# Fitting a nanobody to TFB5

How can one binder suit both oily side chains that favor burial and charged ones that favor water? This site on general transcription and DNA repair factor IIH subunit TFB5, from Dothideomycetidae, poses that problem. Its strands mix hydrophobic and acidic residues, while its helices carry leucines and lysines.

Target sequence: MPRAVAGVLVECDPSIKAILIKIDTEHNHDFIVEDIDDEHVLVKNMKQDELKRLLKEALKDTVKEPEEGSESD

Starting nanobody sequence: EVQLVESGGGVVQPGGSLRLSCAASGFTFSSHDMYWYRQAAGIERELIAAITKSGNIYYVDSVKGRFTISRDNSENTMYLQMNSLRAEDTGLYYCATSFGYWPSPPDYYWGQGTLVTVSS

The predicted pose of the binder on its target:
Amino acid sequence: MPRAVAGVLVECDPSIKAILIKIDTEHNHDFIVEDIDDEHVLVKNMKQDELKRLLKEALKDTVKEPEEGSESD
Amino acid sequence: EVQLVESGGGVVQPGGSLRLSCAASGFTFSSHDMYWYRQAAGIERELIAAITKSGNIYYVDSVKGRFTISRDNSENTMYLQMNSLRAEDTGLYYCATSFGYWPSPPDYYWGQGTLVTVSS
Repeated sequence: MPRAVAGVLVECDPSIKAILIKIDTEHNHDFIVEDIDDEHVLVKNMKQDELKRLLKEALKDTVKEPEEGSESD
Repeated sequence: EVQLVESGGGVVQPGGSLRLSCAASGFTFSSHDMYWYRQAAGIERELIAAITKSGNIYYVDSVKGRFTISRDNSENTMYLQMNSLRAEDTGLYYCATSFGYWPSPPDYYWGQGTLVTVSS
């Protein structure tokens, strides 16, 4: 019998939310249960720490780069 | 000091209704998201409803259509109207709020909880 996944409501700026959605998409939608509004997503409670870690890694590398991965050349 | 005080819990028959209240103080209520969590015996506390500072609302599927969350910013109070109560709704109901935006770790503040028992 499937169980509902316990969630935590994440509050963040829209730019951070966009990064979180990108991470979620790259990980087979393993983190986000529901998109609530521009500053909120519901994240699986058991996965929030891993999502935070991935966000911190993305911010170290992508905060200064152009969008869309145009850094190649 | 952040304080959250729940009230309105009690014993009710299946199919009955209860209205929970959460009186908040020690912070700017209108600037914070507010949450109701529920904890049944032997189970981790679960989020069941949320209302954002902008008024957007989330419910877990098991309570949709039966529970209504609301807030009154002029009274610094959040409410949970619980209708069509079932035995599985029995538990300790917590009011909560959070401080902080990701990526910073948010701090959660909790009330003491109010007990709801649905029993014939």

All structures and binding outcomes here are a computer model's estimates, and none has been measured. Numbering runs sequentially along each chain, without an antibody scheme. Residues belong to the binder unless called the target's. The starting design is the current lead until a mutant outranks it.

## Mutant 1: D to E at position 33

D33, in CDR1, hydrogen-bonds to target H40 and lies near the like charge of target E11. How does a longer acid affect the thermodynamic favorability of binding?

Prediction: It goes down. The mutant has no reliable modelled pose, so crowding or stronger repulsion from target E11 is only a possible explanation.

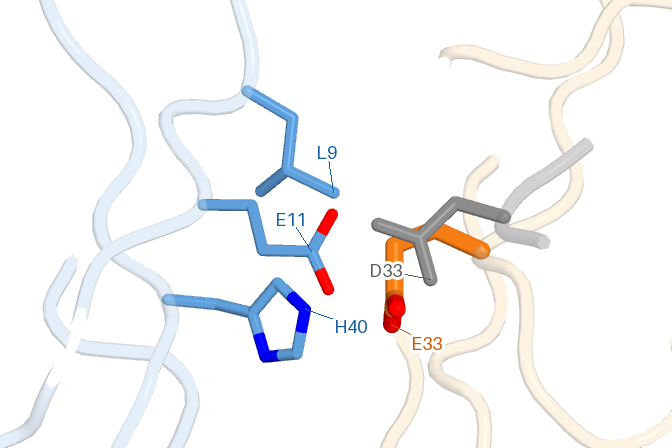
D to E at position 33, with the old side chain gray, the new one orange, and target L9, E11 and H40 blue. The close-ups each come from a single predicted structure, whose polar contacts are dashed; the text goes by what most predictions agree on, which may be fewer bonds.

## Mutant 2: T to H at position 52

T52, in CDR2, rests against target H40. Would you expect histidine here to loosen the binder's hold?

Prediction: Yes, the modelled hold loosens greatly. The binder cannot be placed with confidence, and the ring may be too large for the space threonine fills.

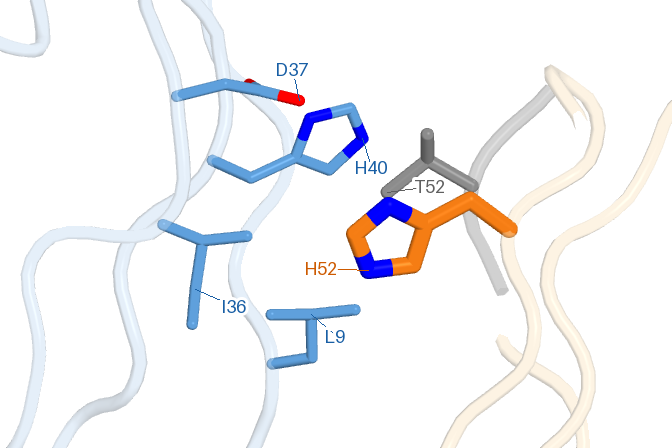
T to H at position 52, beside target L9, I36, D37 and H40.

## Mutant 3: T to N at position 52

The same threonine, touching target H40, becomes asparagine. Does this mutant gain or lose affinity compared with the current lead?

Prediction: It loses much of its computed affinity, and its pose is uncertain. Asparagine is fairly small and polar, so the two replacements together suggest that threonine's particular branched shape matters.

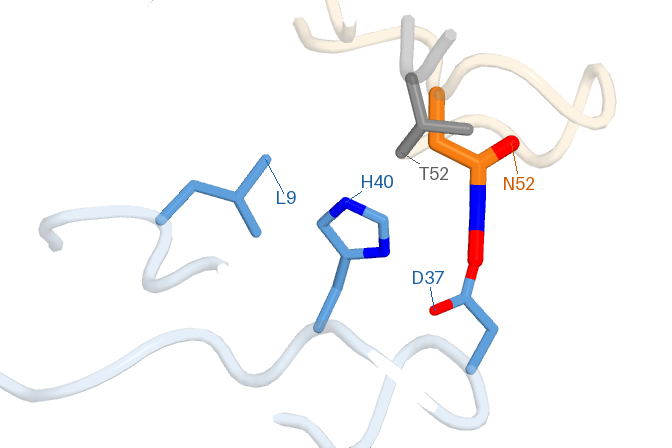
T to N at position 52, beside target L9, D37 and H40.

## Mutant 4: P to L at position 103

P103, in CDR3, lies against target I16, L55 and L59. What does leucine do to the favorability of binding?

Prediction: It is essentially unaffected, and the current lead stays. L103 touches target L55 and K56. W102 gains hydrogen bonds to target Q48 and K52, while Y101 loses its bond to target E11, so the changes may cancel.

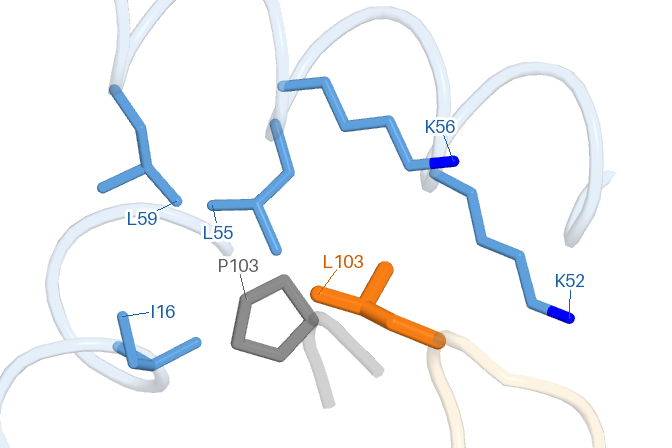
P to L at position 103, with target I16, K52, L55, K56 and L59.

## Mutant 5: Y to H at position 101 and P to I at position 103

Y101 hydrogen-bonds to target E11 and touches target C12, while P103 meets target I16, L55 and L59. Would you expect histidine and isoleucine in their places to loosen the hold?

Prediction: No, the modelled hold tightens, and both edits enter the current lead. H101 has no consistent partner, and I103 leans on target K52. W102 loses its backbone bond to target E11 but gains a hydrogen bond to target Q48. D33 settles against target L9, and N56 against target D37. The benefit may come from this wider adjustment, and neither edit can be credited alone.

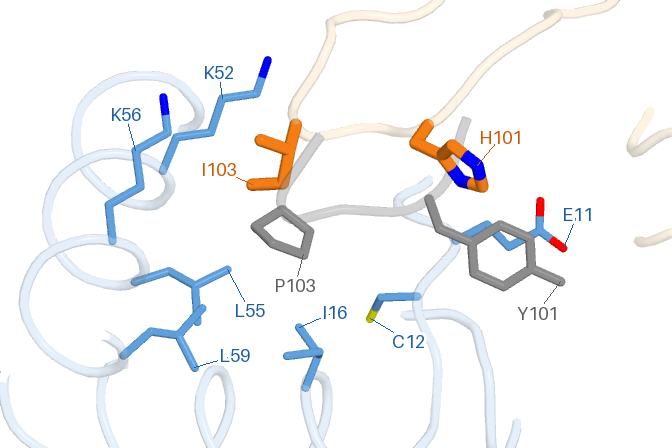
Y to H at position 101 and P to I at position 103, with target E11, C12, I16, K52, L55, K56 and L59.

## Mutant 6: Y to S at position 108

Y108, in CDR3, only grazes target V8. Does the serine mutant gain or lose affinity?

Prediction: Its expected affinity falls sharply, and no dependable pose emerges. So faint a contact does not explain the loss, though the ring might support the shape of CDR3.

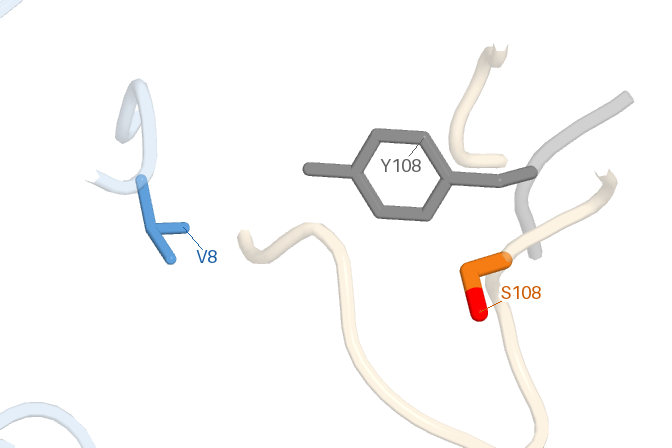
Y to S at position 108, near target V8.

## Mutant 7: P to T at position 105

P105, in CDR3, just brushes target K52. How does threonine affect the favorability of binding?

Prediction: It goes up, and T105 joins the current lead. T105 hydrogen-bonds to target K52. Elsewhere, T52 gains a hydrogen bond to target D37, and I103 reaches target K56. A polar, less constrained residue probably suits the neighboring lysine better than proline does.

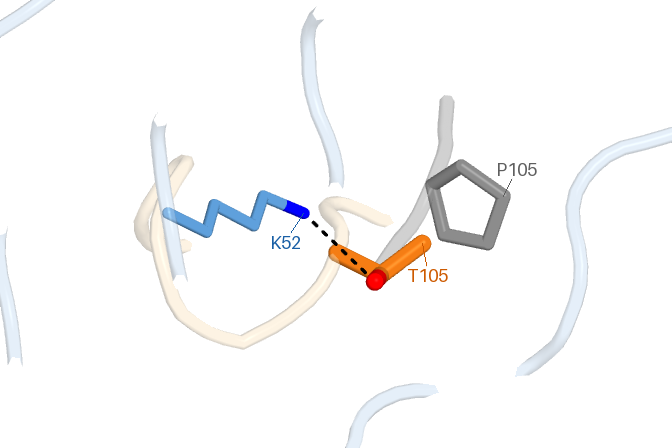
P to T at position 105, near target K52.

## Mutant 8: T to N at position 52 and Y to L at position 108

T52 now hydrogen-bonds to target D37 as well as touching target H40, while Y108 skims target V8. Would you expect asparagine and leucine here to loosen the hold?

Prediction: Yes, the computed hold is far looser, with no trustworthy pose. The edit at position 52 is damaging alone in mutant 3 and may suffice here, leaving leucine's share unknown.

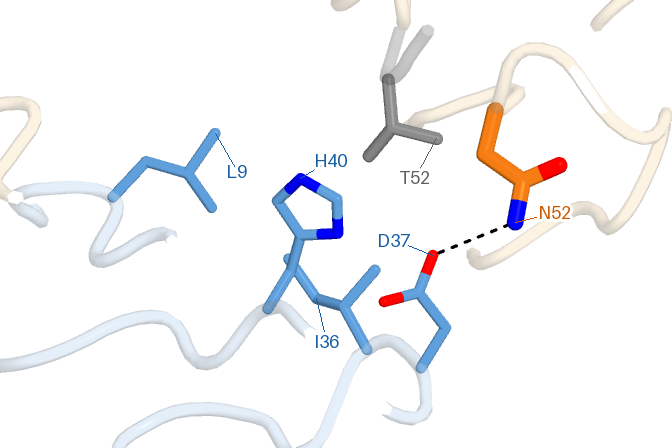
T to N at position 52, with target L9, I36, D37 and H40.

## Mutant 9: S to T at position 104 and Y to L at position 108

S104 makes only glancing contact with target E67, E68 and G69, as Y108 does with target V8. With threonine and leucine, does the binder gain or lose affinity?

Prediction: Modelled affinity drops steeply, and the new contacts are uncertain. Every mutant lacking Y108 fares badly, which casts suspicion on that edit without clearing T104.

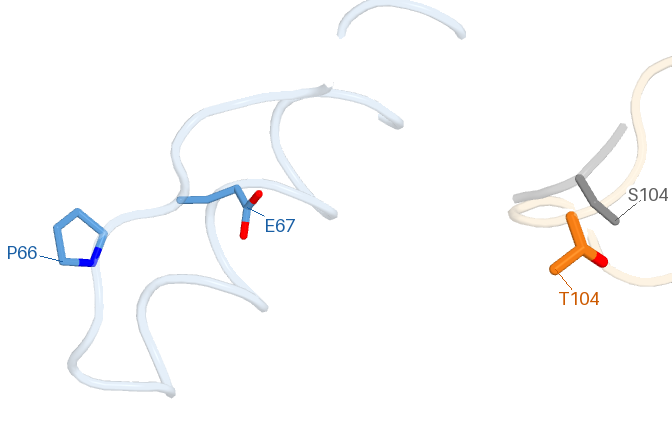
S to T at position 104, near target P66 and E67.

## Mutant 10: K to R at position 53 and Y to F at position 58

In CDR2, K53 forms a salt bridge with target E11, and Y58 lies across target E34, I36 and L42. How do arginine and phenylalanine affect the favorability of binding?

Prediction: It goes down. R53 bridges to target E11 and E39, F58 keeps the ring's contacts, and W102 presses against target Q48. However, T52 loses its hydrogen bond to target D37. That loss may outweigh the added salt bridge, but the two edits cannot be judged separately.

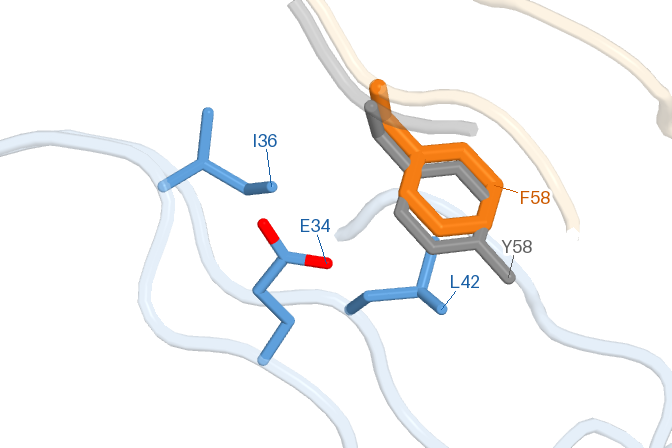
Y to F at position 58, with target E34, I36 and L42.

## Mutant 11: D to W at position 33 and Y to V at position 58

D33 touches target L9 and hydrogen-bonds to target H40, while Y58 covers target E34, I36 and L42. Would you expect tryptophan and valine to loosen the hold?

Prediction: Yes, the modelled hold weakens severely, leaving no convincing pose. Tryptophan may crowd the target's strands, and valine may fall short of the surface tyrosine covers. Either or both could be responsible.

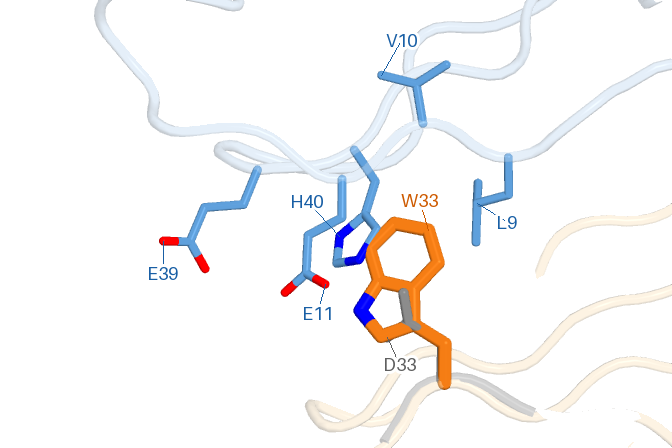
D to W at position 33, laid onto the earlier design's pose, with target L9, V10, E11, E39 and H40.

## Mutant 12: W to Q at position 102

W102, in CDR3, sits among target V10, L20, L51 and K52 and hydrogen-bonds to target Q48. Does the glutamine mutant gain or lose affinity?

Prediction: It loses a great deal of computed affinity and has no settled pose. Glutamine can form hydrogen bonds, but it probably cannot replace a broad ring in this largely hydrophobic pocket between strand and helices.

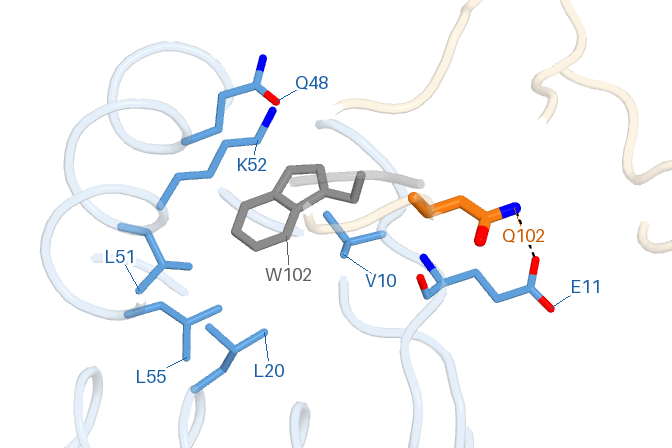
W to Q at position 102, with target V10, E11, L20, Q48, L51, K52 and L55.

## Mutant 13: H to K at position 101

H101 makes no lasting contact with the target. How does lysine affect the favorability of binding?

Prediction: It goes up, and K101 is carried into the current lead. It lies along target E11 and forms a salt bridge with target D13. W102 regains its backbone bond to target E11 and nestles against target Q48. A long, positive side chain seems to suit this acidic patch and may help seat the neighboring tryptophan.

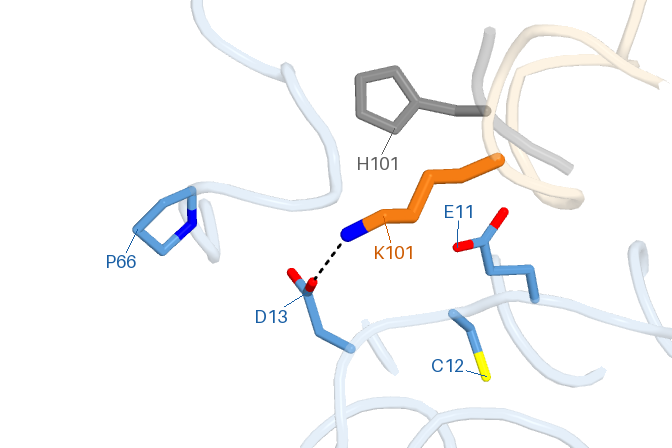
H to K at position 101, with target E11, C12, D13 and P66.

## Mutant 14: K to N at position 53

K53 pairs its charge with target E11. Would you expect asparagine to loosen the hold?

Prediction: Yes, the computed hold is much weaker. N53 scarcely reaches target H40, and the salt bridge is gone. Removing the positive charge may also leave the repulsion between D33 and target E11 less well offset.

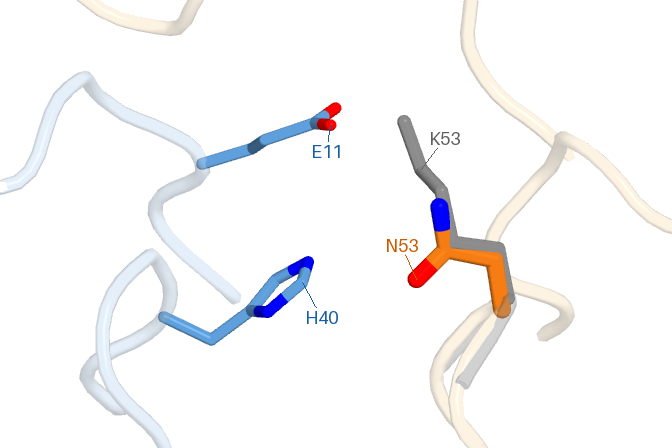
K to N at position 53, beside target E11 and H40.

## Mutant 15: A to L at position 50

A50, in CDR2, makes marginal contact with target L9. Does the leucine mutant gain or lose affinity?

Prediction: Expected affinity falls a long way. L50 contacts target L9 and I36, but the binder shifts. Although Y58 picks up target E34 and I103 trades target L55 for K52, K101 loses its bridge to target D13 and W102 its backbone bond to target E11. The added bulk apparently pushes the binder away from more valuable contacts.

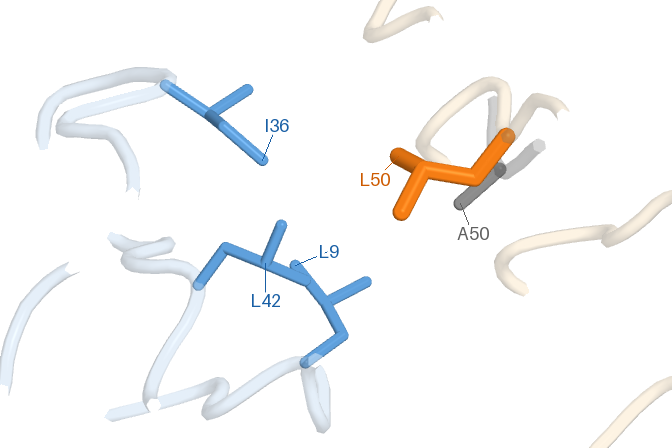
A to L at position 50, with target L9, I36 and L42.

## Mutant 16: W to V at position 102

W102 fills the pocket lined by target V10, L20 and L51, with hydrogen bonds to target E11, Q48 and K52. How does valine affect the favorability of binding?

Prediction: It goes down sharply, and the binder's placement is unreliable. Since both polar glutamine and oily valine fare poorly, the pocket likely needs tryptophan's size and shape.

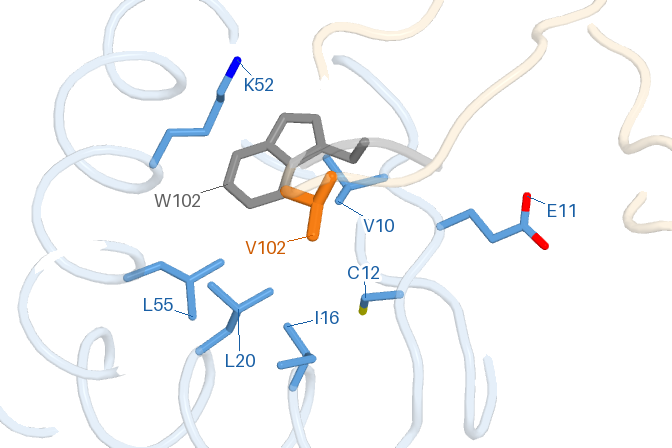
W to V at position 102, with target V10, E11, C12, I16, L20, K52 and L55.

## The best design

Mutant 13 ranks highest, with a confidently modelled interface and far better predicted binding than the start. It carries Y to K at position 101, P to I at position 103 and P to T at position 105, all in CDR3.

Final sequence: EVQLVESGGGVVQPGGSLRLSCAASGFTFSSHDMYWYRQAAGIERELIAAITKSGNIYYVDSVKGRFTISRDNSENTMYLQMNSLRAEDTGLYYCATSFGKWISTPDYYWGQGTLVTVSS

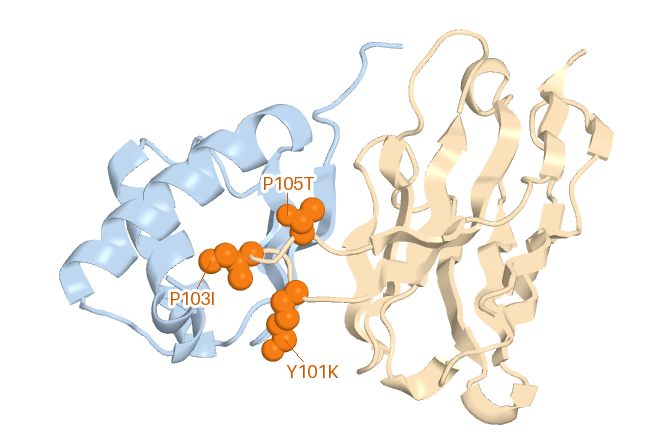
The whole final complex, with the target pale blue, the binder pale orange, and side chains that differ from the start as orange spheres.

## What this target wants from a binder

The predictions favor a large aromatic anchor with polar partners around it. W102 fills the hydrophobic pocket, while lysines at positions 53 and 101 meet target E11 and D13. Along the target's helix, T105 is favored over proline near target K52, although their hydrogen bond is not evident in the final model. Hydrophobic I103 touches target L55, but its separate contribution is untested.

Across the strands, the predictions favor compact polar residues, D33 and T52, beside target H40, and a small residue at position 50. Y58 covers target I36 and L42 and is edited only in pairs. Three untested positions complete the interface: Y35 against target L9, N56 bonding to target D37, and framework K64 pairing with target E34.

The modelled results argue against shrinking W102, neutralizing K53, lengthening D33, replacing T52 or adding bulk at position 50. They also favor keeping Y108, despite how little of the target it touches.